# Substitutions in a minibinder against a cyclic phosphodiesterase-like protein

The target is a cyclic phosphodiesterase-like protein from Kiritimatiellota, possibly a single domain of it.

Target sequence: MKPFAYSIWLMPCAEQRTELEQIIRELSVRCRAPLFIPHTTLCSGIWSKSEEDLRDAFERLAAQTAPVELDVRGIDWTDHWNSFFFLRLRGAEDLFQRAASCIERSHLSEVGSHLSLLYRFNPEGLDREALRQELVGRLPPCIRFDSVALVRPLTGLWEDVDQWKILLSADLTG

The site consists mostly of loops, presenting aromatic residues (Phe4, Trp47, Trp81, His107, Trp158) and charged ones (Lys2, Lys49, Arg105, Glu110). A 73-residue minibinder meets it mainly through its second and third helices and its C-terminal tail.

Starting binder: SIEEVFELIEELKEAGEEDKFGIFQQIRQLLFDLVQELDEDDLDEDEEELADEIDEAIDELFNNPNAHPFFYV

Folding the sequences together gives this model.
């Protein structure tokens, strides 16, 4: 299968991933939204003529990148489906630019670096300010990202995000 | 069909806010299906033409502001 709409995700270190998974699970179950793996997207919407070339580019990216720490700047949101409720992150701007330029035709997030906590599936009656206040004391001051994942969507349906496949995972060793 | 994709991209340009996601999702699914029609290697002339048309459609979608919020994650 030729790559379409693939993503490259920065993955939180194991300890922080567990904590973030718990928050995502609590919110997604409560709001009846799909579960998903905690991540910060480096690039998305990737179209490549060859999965092999994409895998090679992914491995080169991982080999050239050291683990990064991004500062958590609070919780924010938009009304767009994929930026509905998220941690706003700061740092590593050069990495995001390099990833986008190294990967054939990819899209950067309009809201900047972030880690989603909840996607927009059942917004009726949801008070995001109240949710923010519930979570304030649970947020880490920074998130350490020590690996990347190459992710393939299984269908064109957004609600299937809980079934997307990690094709490759690589430690950041640069 | 690829023609259907281009028609939907034009429709997306003019869509009201409440219709944008549904149109984008249709485009995404059609492209997903069309990409699966291509062989992994050794494309024949018809497949090369389809691949070129898919590439053009993705460029148009990538440059369509009404699609930007929905590229994803």
């Amino acid at each position: 299968m030729k790559p379409f709409a693939y993503s490259i995700w920065l993955m939180p270190c194991a300890e922080q991933r567990t904590e973030l998974e718990q928050i995502i699970r609590e919110l997604s179950v409560r709001c009846r939204a799909p579960l998903f793996i905690p991540h910060t997207t480096l690039c998305s919407g990737i179209w490549s003529k060859s999965e092999e070339d994409l895998r090679d580019a992914f491995e080169r990216l991982a080999a050239q990148t050291a683990p990064v720490e991004l500062d958590v700047r609070g919780i924010d949101w938009t009304d767009h489906w994929n930026s509905f409720f998220f941690l706003r992150l700061r740092g590593a701007e050069d990495l995001f630019q390099r990833a986008a330029s190294c990967i054939e035709r990819s899209h950067l997030s309009e809201v900047g670096s972030h880690l989603s906590l909840l996607y927009r599936f059942n917004p009726e009656g949801l008070d995001r300010e109240a949710l923010r206040q519930e979570l304030v004391g649970r947020l880490p001051p920074c998130i350490r990202f020590d690996s990347v994942a190459l992710v393939r969507p299984l269908t064109g349906l957004w609600e299937d995000v809980d079934q997307w496949k990690i094709l490759l995972s690589a430690d950041l060793t640069g | 069909s690829i023609e259907e994709v281009f028609e939907l991209i034009e429709e997306l340009k003019e869509a009201g806010e409440e219709d944008k996601f549904g149109i984008f999702q249709q485009i995404r699914q059609l492209l997903f299906d069309l990409v699966q029609e291509l062989d992994e290697d050794d494309l024949d002339e018809d497949e090369e033409e389809l691949a070129d048309e898919i590439d053009e459609a993705i460029d148009e979608l990538f440059n369509n502001p009404n699609a930007h919020p929905f590229f994803y994650v």

All structures and effects on binding described here are computed, not measured. Each mutant is built from, and compared with, the running best, initially the starting binder.

## H68E+Y72I

Predicted affinity class for H68E+Y72I: unaltered. Binder position 68 loses its contacts with target His107 and Glu110, while Ile72 keeps target Thr41 and adds His107, Leu108, Ser109 and Asn82. Loss and gain may cancel.

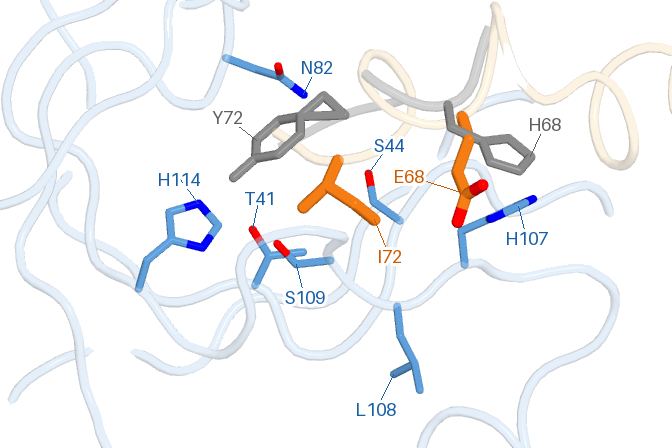
H68E+Y72I near target Thr41, Asn82 and His107, with old side chains gray, new ones orange and target residues blue, as in all close-ups. Each close-up shows one of several predicted models, with close polar atoms joined by dashes; some don't hold up in repeat predictions, and the text doesn't count them.

## D39S+E40Y

With D39S+E40Y, modelled affinity is maintained. In the binder loop, Ser39 only grazes target Lys2. Tyr40 still lies against target Met1 but lacks the glutamate's hydrogen bond to its backbone, a bond that appears dispensable.

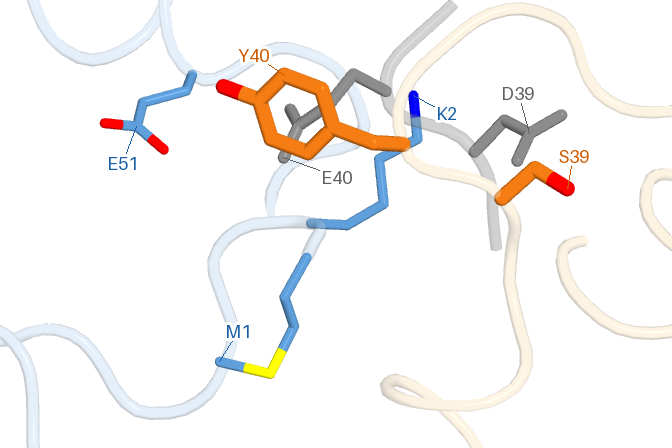
D39S+E40Y beside target Met1 and Lys2.

## V35F+I54D

Predicted binding after V35F+I54D is reduced, and the mutant cannot be placed reliably. Binder Val35 and Ile54 both touch target Trp47 in the running best. A larger ring could crowd this patch, and a carboxylate is costly to bury there.

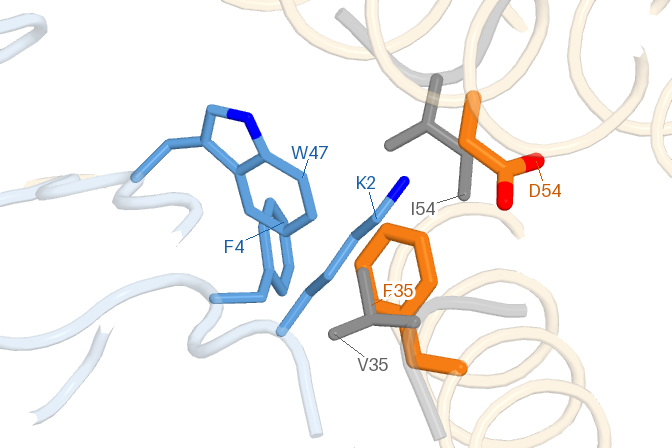
V35F+I54D with target Lys2, Phe4 and Trp47.

## F32A+D59E

F32A+D59E falls into a far lower predicted affinity class, with no dependable docking. Alanine removes the binder ring covering target Phe4, Pro153, Leu154 and Thr155. That seems more damaging than lengthening binder Asp59, which pairs with target Arg105, but the effects are not separated.

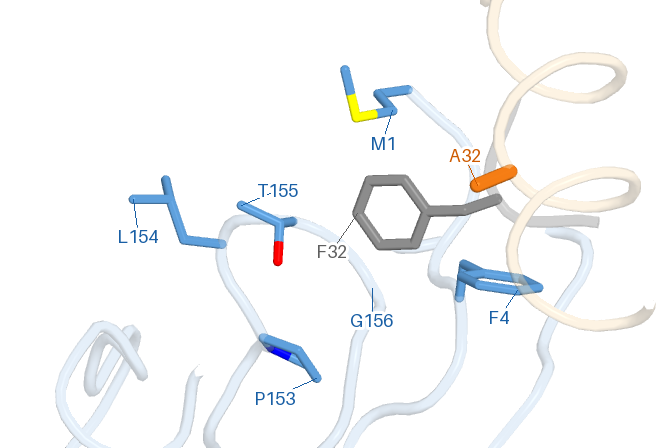
F32A with target Phe4, Pro153, Leu154 and Thr155.

## L50D+H68R

For L50D+H68R, computed affinity holds level. Binder position 50 has no steady target contact either way. Arg68 trades the histidine's packing for a salt bridge to target Glu110, while binder Ile54 leaves target Trp47.

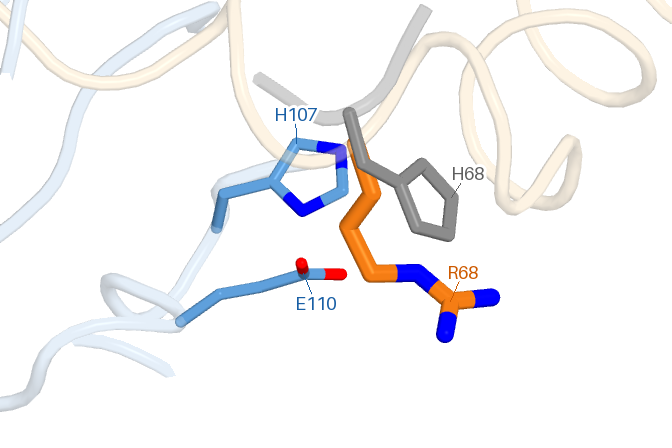
H68R with target His107 and Glu110.

## D39R+F71M

Binding after D39R+F71M is predicted to drop sharply, and the docking becomes uncertain. Binder Asp39 has no steady partner, whereas Phe71 rests against target His107. Methionine may replace that flat ring poorly, or Arg39 may be repelled by target Lys2.

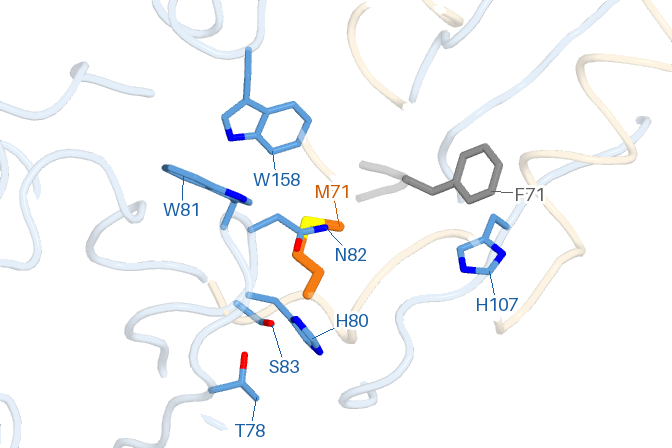
F71M, overlaid on the earlier design's pose, with target Asn82, His107 and Trp158.

## F32Y+L38D+D55A

The predicted affinity class for F32Y+L38D+D55A is lower, with no trustworthy placement. Tyr32 brings a hydroxyl to a largely nonpolar contact, Asp38 replaces a leucine touching target Lys2, and Ala55 cannot make the aspartate's side-chain bonds to target Trp47 and Arg105. Any could contribute.

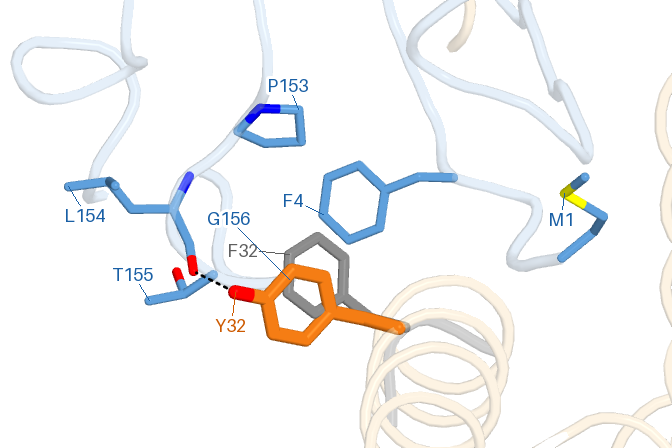
F32Y with target Phe4, Pro153, Leu154 and Thr155.

## I54V+D55E+F70Y

I54V+D55E+F70Y preserves modelled affinity. The shorter binder Val54 falls away from target Trp47, and Glu55 loses the hydrogen bond to that ring. However, Glu55 retains the salt bridge to target Arg105 and reaches Lys49, while Tyr70 settles against target His80, perhaps compensating.

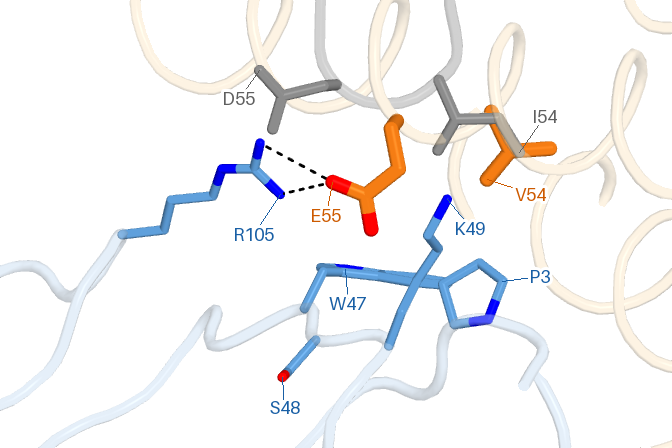
I54V+D55E with target Trp47, Lys49 and Arg105.

## F21K+F32L

Expected binding after F21K+F32L is weaker. Binder Lys21 gains a salt bridge to target Glu159 but gives up Trp81. Leu32 keeps target Phe4 and loses Pro153, Leu154 and Thr155. The new charge pair apparently cannot repay the lost aromatic packing.

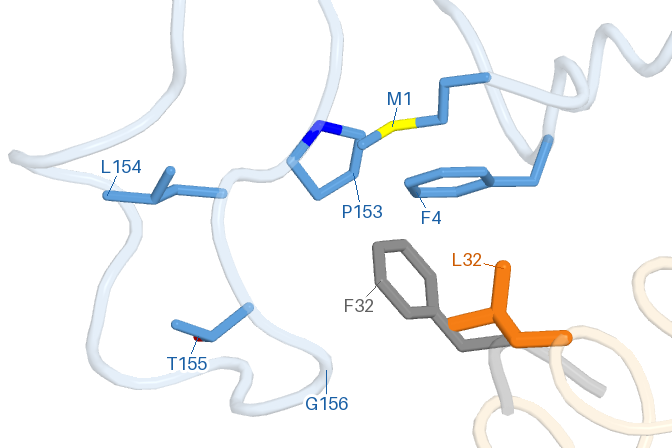
F32L with target Phe4, Pro153, Leu154 and Thr155.

## L43E+F62Q

L43E+F62Q stays in the same predicted affinity class. Binder position 43 loses only a glancing contact with target Lys2. Where Phe62 covered target Arg105 to His107, glutamine hydrogen-bonds to the Arg105 backbone and to His107, suggesting that a ring is optional here.

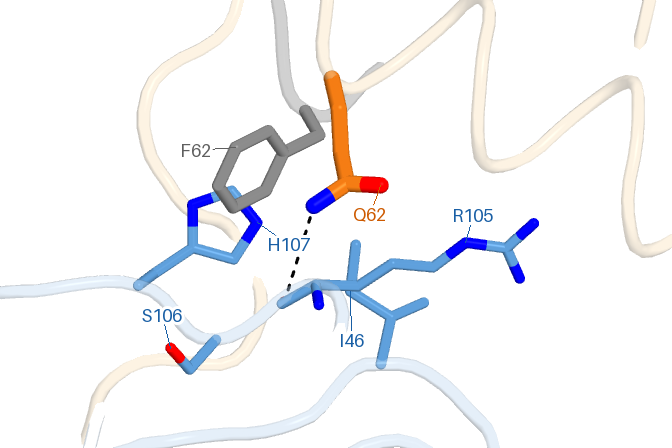
F62Q with target Arg105, Ser106 and His107.

## R28N+E40R

With R28N+E40R, computed affinity is maintained. Binder Asn28 keeps the arginine's hydrogen bond to the target Gly156 backbone, so positive charge seems unnecessary there. Arg40 lets go of target Met1 at little apparent cost.

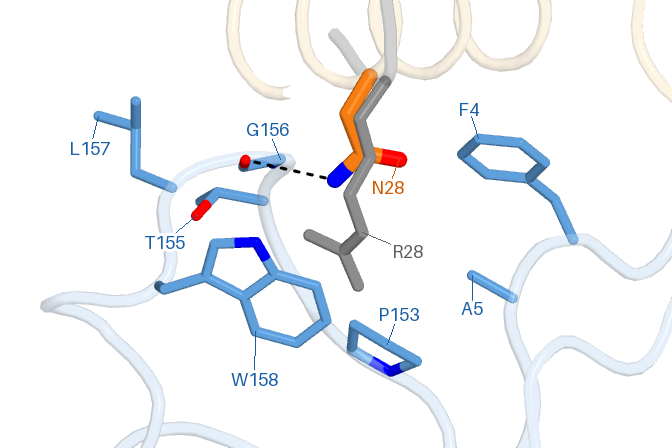
R28N with target Phe4, Gly156 and Trp158.

## Q25N+R28D+F62M

Predicted binding after Q25N+R28D+F62M declines, and no arrangement is convincing. Shortening binder Gln25 may withdraw it from target Trp158, and Asp28 cannot donate a side-chain hydrogen bond to the Gly156 carbonyl. Met62 also alters the contact with target His107, so the cause remains open.

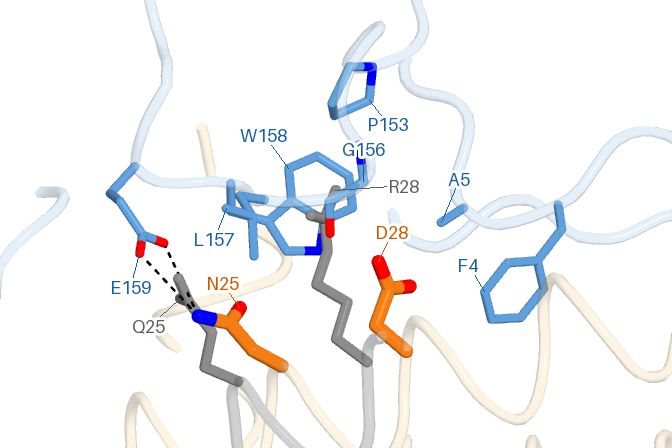
Q25N+R28D with target Gly156, Leu157 and Trp158.

## A51L+H68R

The predicted affinity class for A51L+H68R is improved, and this mutant becomes the running best. Binder Leu51 reaches target Lys2, Trp47 and Lys49, where alanine made no steady contact. Arg68 adds a salt bridge to target Glu110 while keeping the histidine's packing. H68R was neutral alongside L50D, which hints at a role for leucine without isolating it.

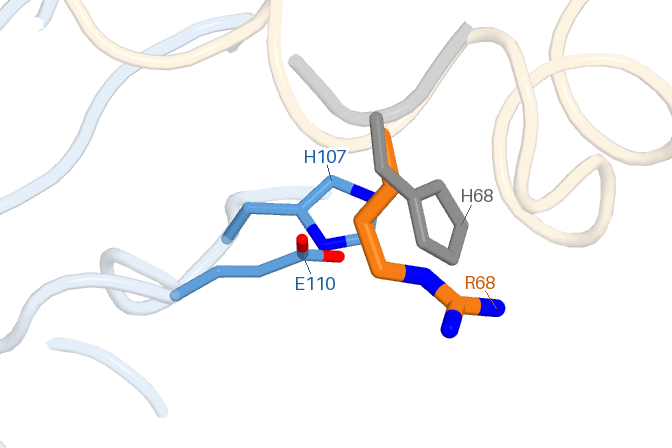
H68R with target His107 and Glu110.

## F70K+Y72F

F70K+Y72F worsens modelled affinity. In the running best, binder Tyr72 hydrogen-bonds to the target Thr41 backbone and nestles among Ser44, His107, Leu108, Ser109 and His114. Phe72 makes only faint contacts, as does position 70 before and after. The tail may be seated less well.

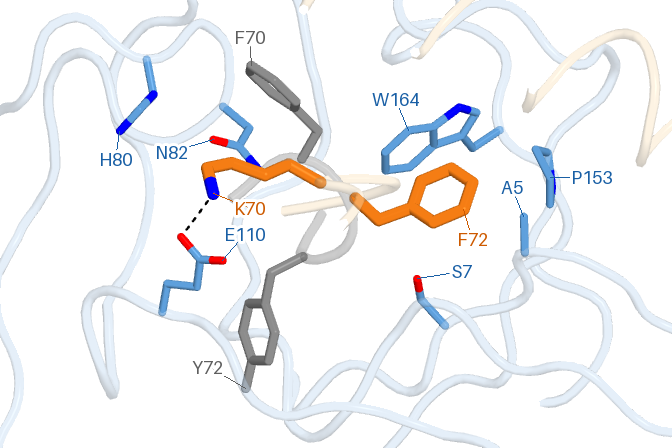
F70K+Y72F with target His80, Asn82 and Glu110.

## L31R+L51A

Computed binding after L31R+L51A is greatly reduced, with no reliable placement. Arginine puts a charge where binder Leu31 meets target Phe4, and alanine removes the newly gained contact with Trp47. Since the starting binder docks with Ala51, Arg31 is the likelier disruption.

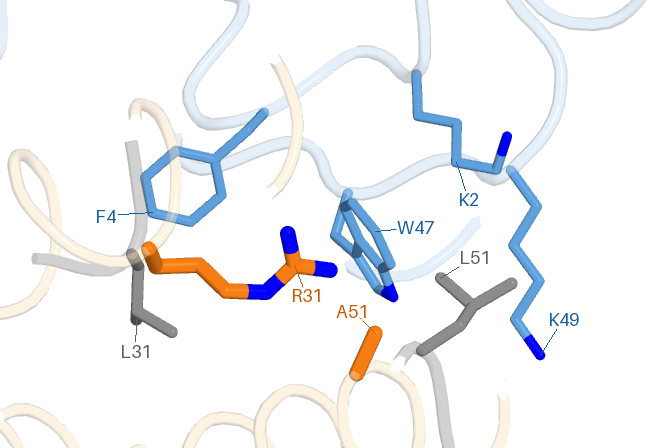
L31R+L51A, overlaid on the earlier design's pose, with target Lys2, Phe4, Trp47 and Lys49.

## R28M+Y72S

R28M+Y72S raises the predicted affinity class and becomes the running best. Binder Met28 gives up the hydrogen bond to target Gly156 but extends its nonpolar contact from Phe4 and Gly156 to Trp158. Ser72 sheds most of the tyrosine's packing, yet its backbone bonds to target Ser44 as well as Asn82. Better packing, a reseated tail or both could be responsible.

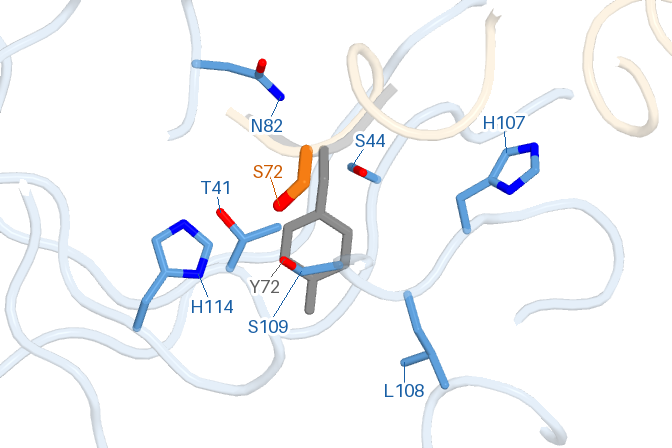
Y72S with target Ser44, Asn82 and Ser109.

## F24Y+L51M+F70S

With F24Y+L51M+F70S, modelled affinity falls steeply. Binder Tyr24 loses target Trp158, as does the neighboring Met28. Met51 no longer reaches target Lys49, and Ser70 exchanges contacts with target His80 and Trp158 for hydrogen bonds to Asn82. The added polar bonds seem a poor trade for uncovering the tryptophan.

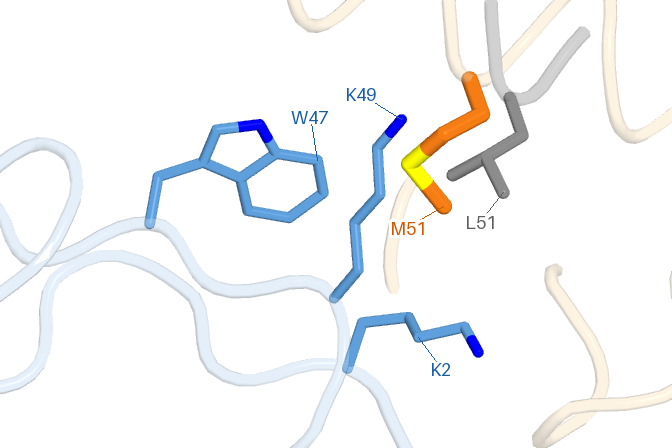
L51M with target Lys2, Trp47 and Lys49.

## E53K+F62G+F71Y

Predicted binding after E53K+F62G+F71Y is improved, giving a new running best. Binder position 53 has no steady target contact either way. Gly62 relinquishes target Gly45 and Arg105 and only brushes His107. Tyr71 keeps its backbone bond to target Ser44 and its contact with His107, and now covers Gly45. It may occupy room vacated by Phe62, though the contacts do not fully explain the gain.

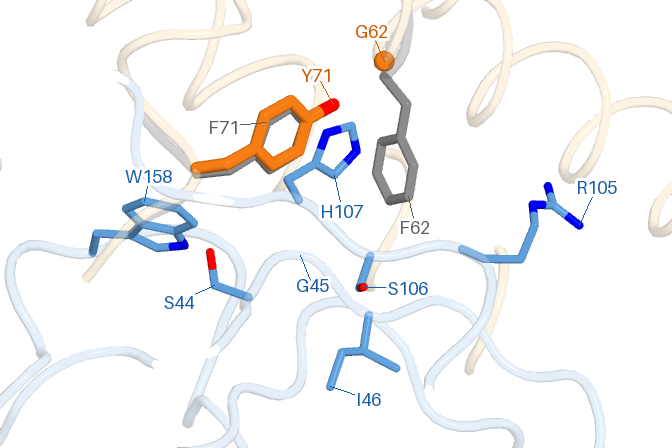
F62G+F71Y with target Ser44, Gly45, Arg105 and His107.

## The resulting design

The overall best carries R28M+A51L+E53K+F62G+H68R+F71Y+Y72S. Its interface is modelled with confidence, and it is predicted to bind far better than the starting binder.

Final binder: SIEEVFELIEELKEAGEEDKFGIFQQIMQLLFDLVQELDEDDLDEDEEELLDKIDEAIDELGNNPNARPFYSV

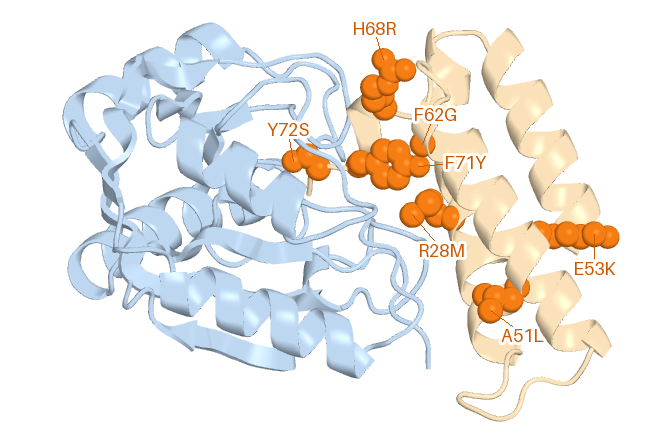
The whole final complex, with the target pale blue, the binder pale orange and side chains that differ from the start as orange spheres.

## What the target asks of a binder

Because every mutant combines substitutions, preferences at single positions are inferences. The predictions favor nonpolar cover for the target's exposed rings. Binder Phe21 meets target Trp81, Phe24 and Met28 meet Trp158, and Leu31, Phe32, Val35 and Ile58 surround Phe4. Val35, Leu51, Ile54 and Ile58 cover target Trp47.

Beside this patch, they favor acidic residues at binder positions 55 and 59, facing target Arg105. In the tail, they favor Arg68 near target Glu110, an aromatic residue at 71 against His107, and a small Ser72, with the backbone of Tyr71 to Val73 bonding to target Ser44, Asn82, Trp9 and Thr41. Binder positions 40, 43, 50 and 53 appear permissive, and 62 needs no ring.

The predictions argue against replacing binder Phe32, since alanine, leucine and tyrosine all appear in poorer mutants. They also disfavor charge at binder positions 21, 31 and 54, extra bulk at 35, and substitutions that uncover target Trp158.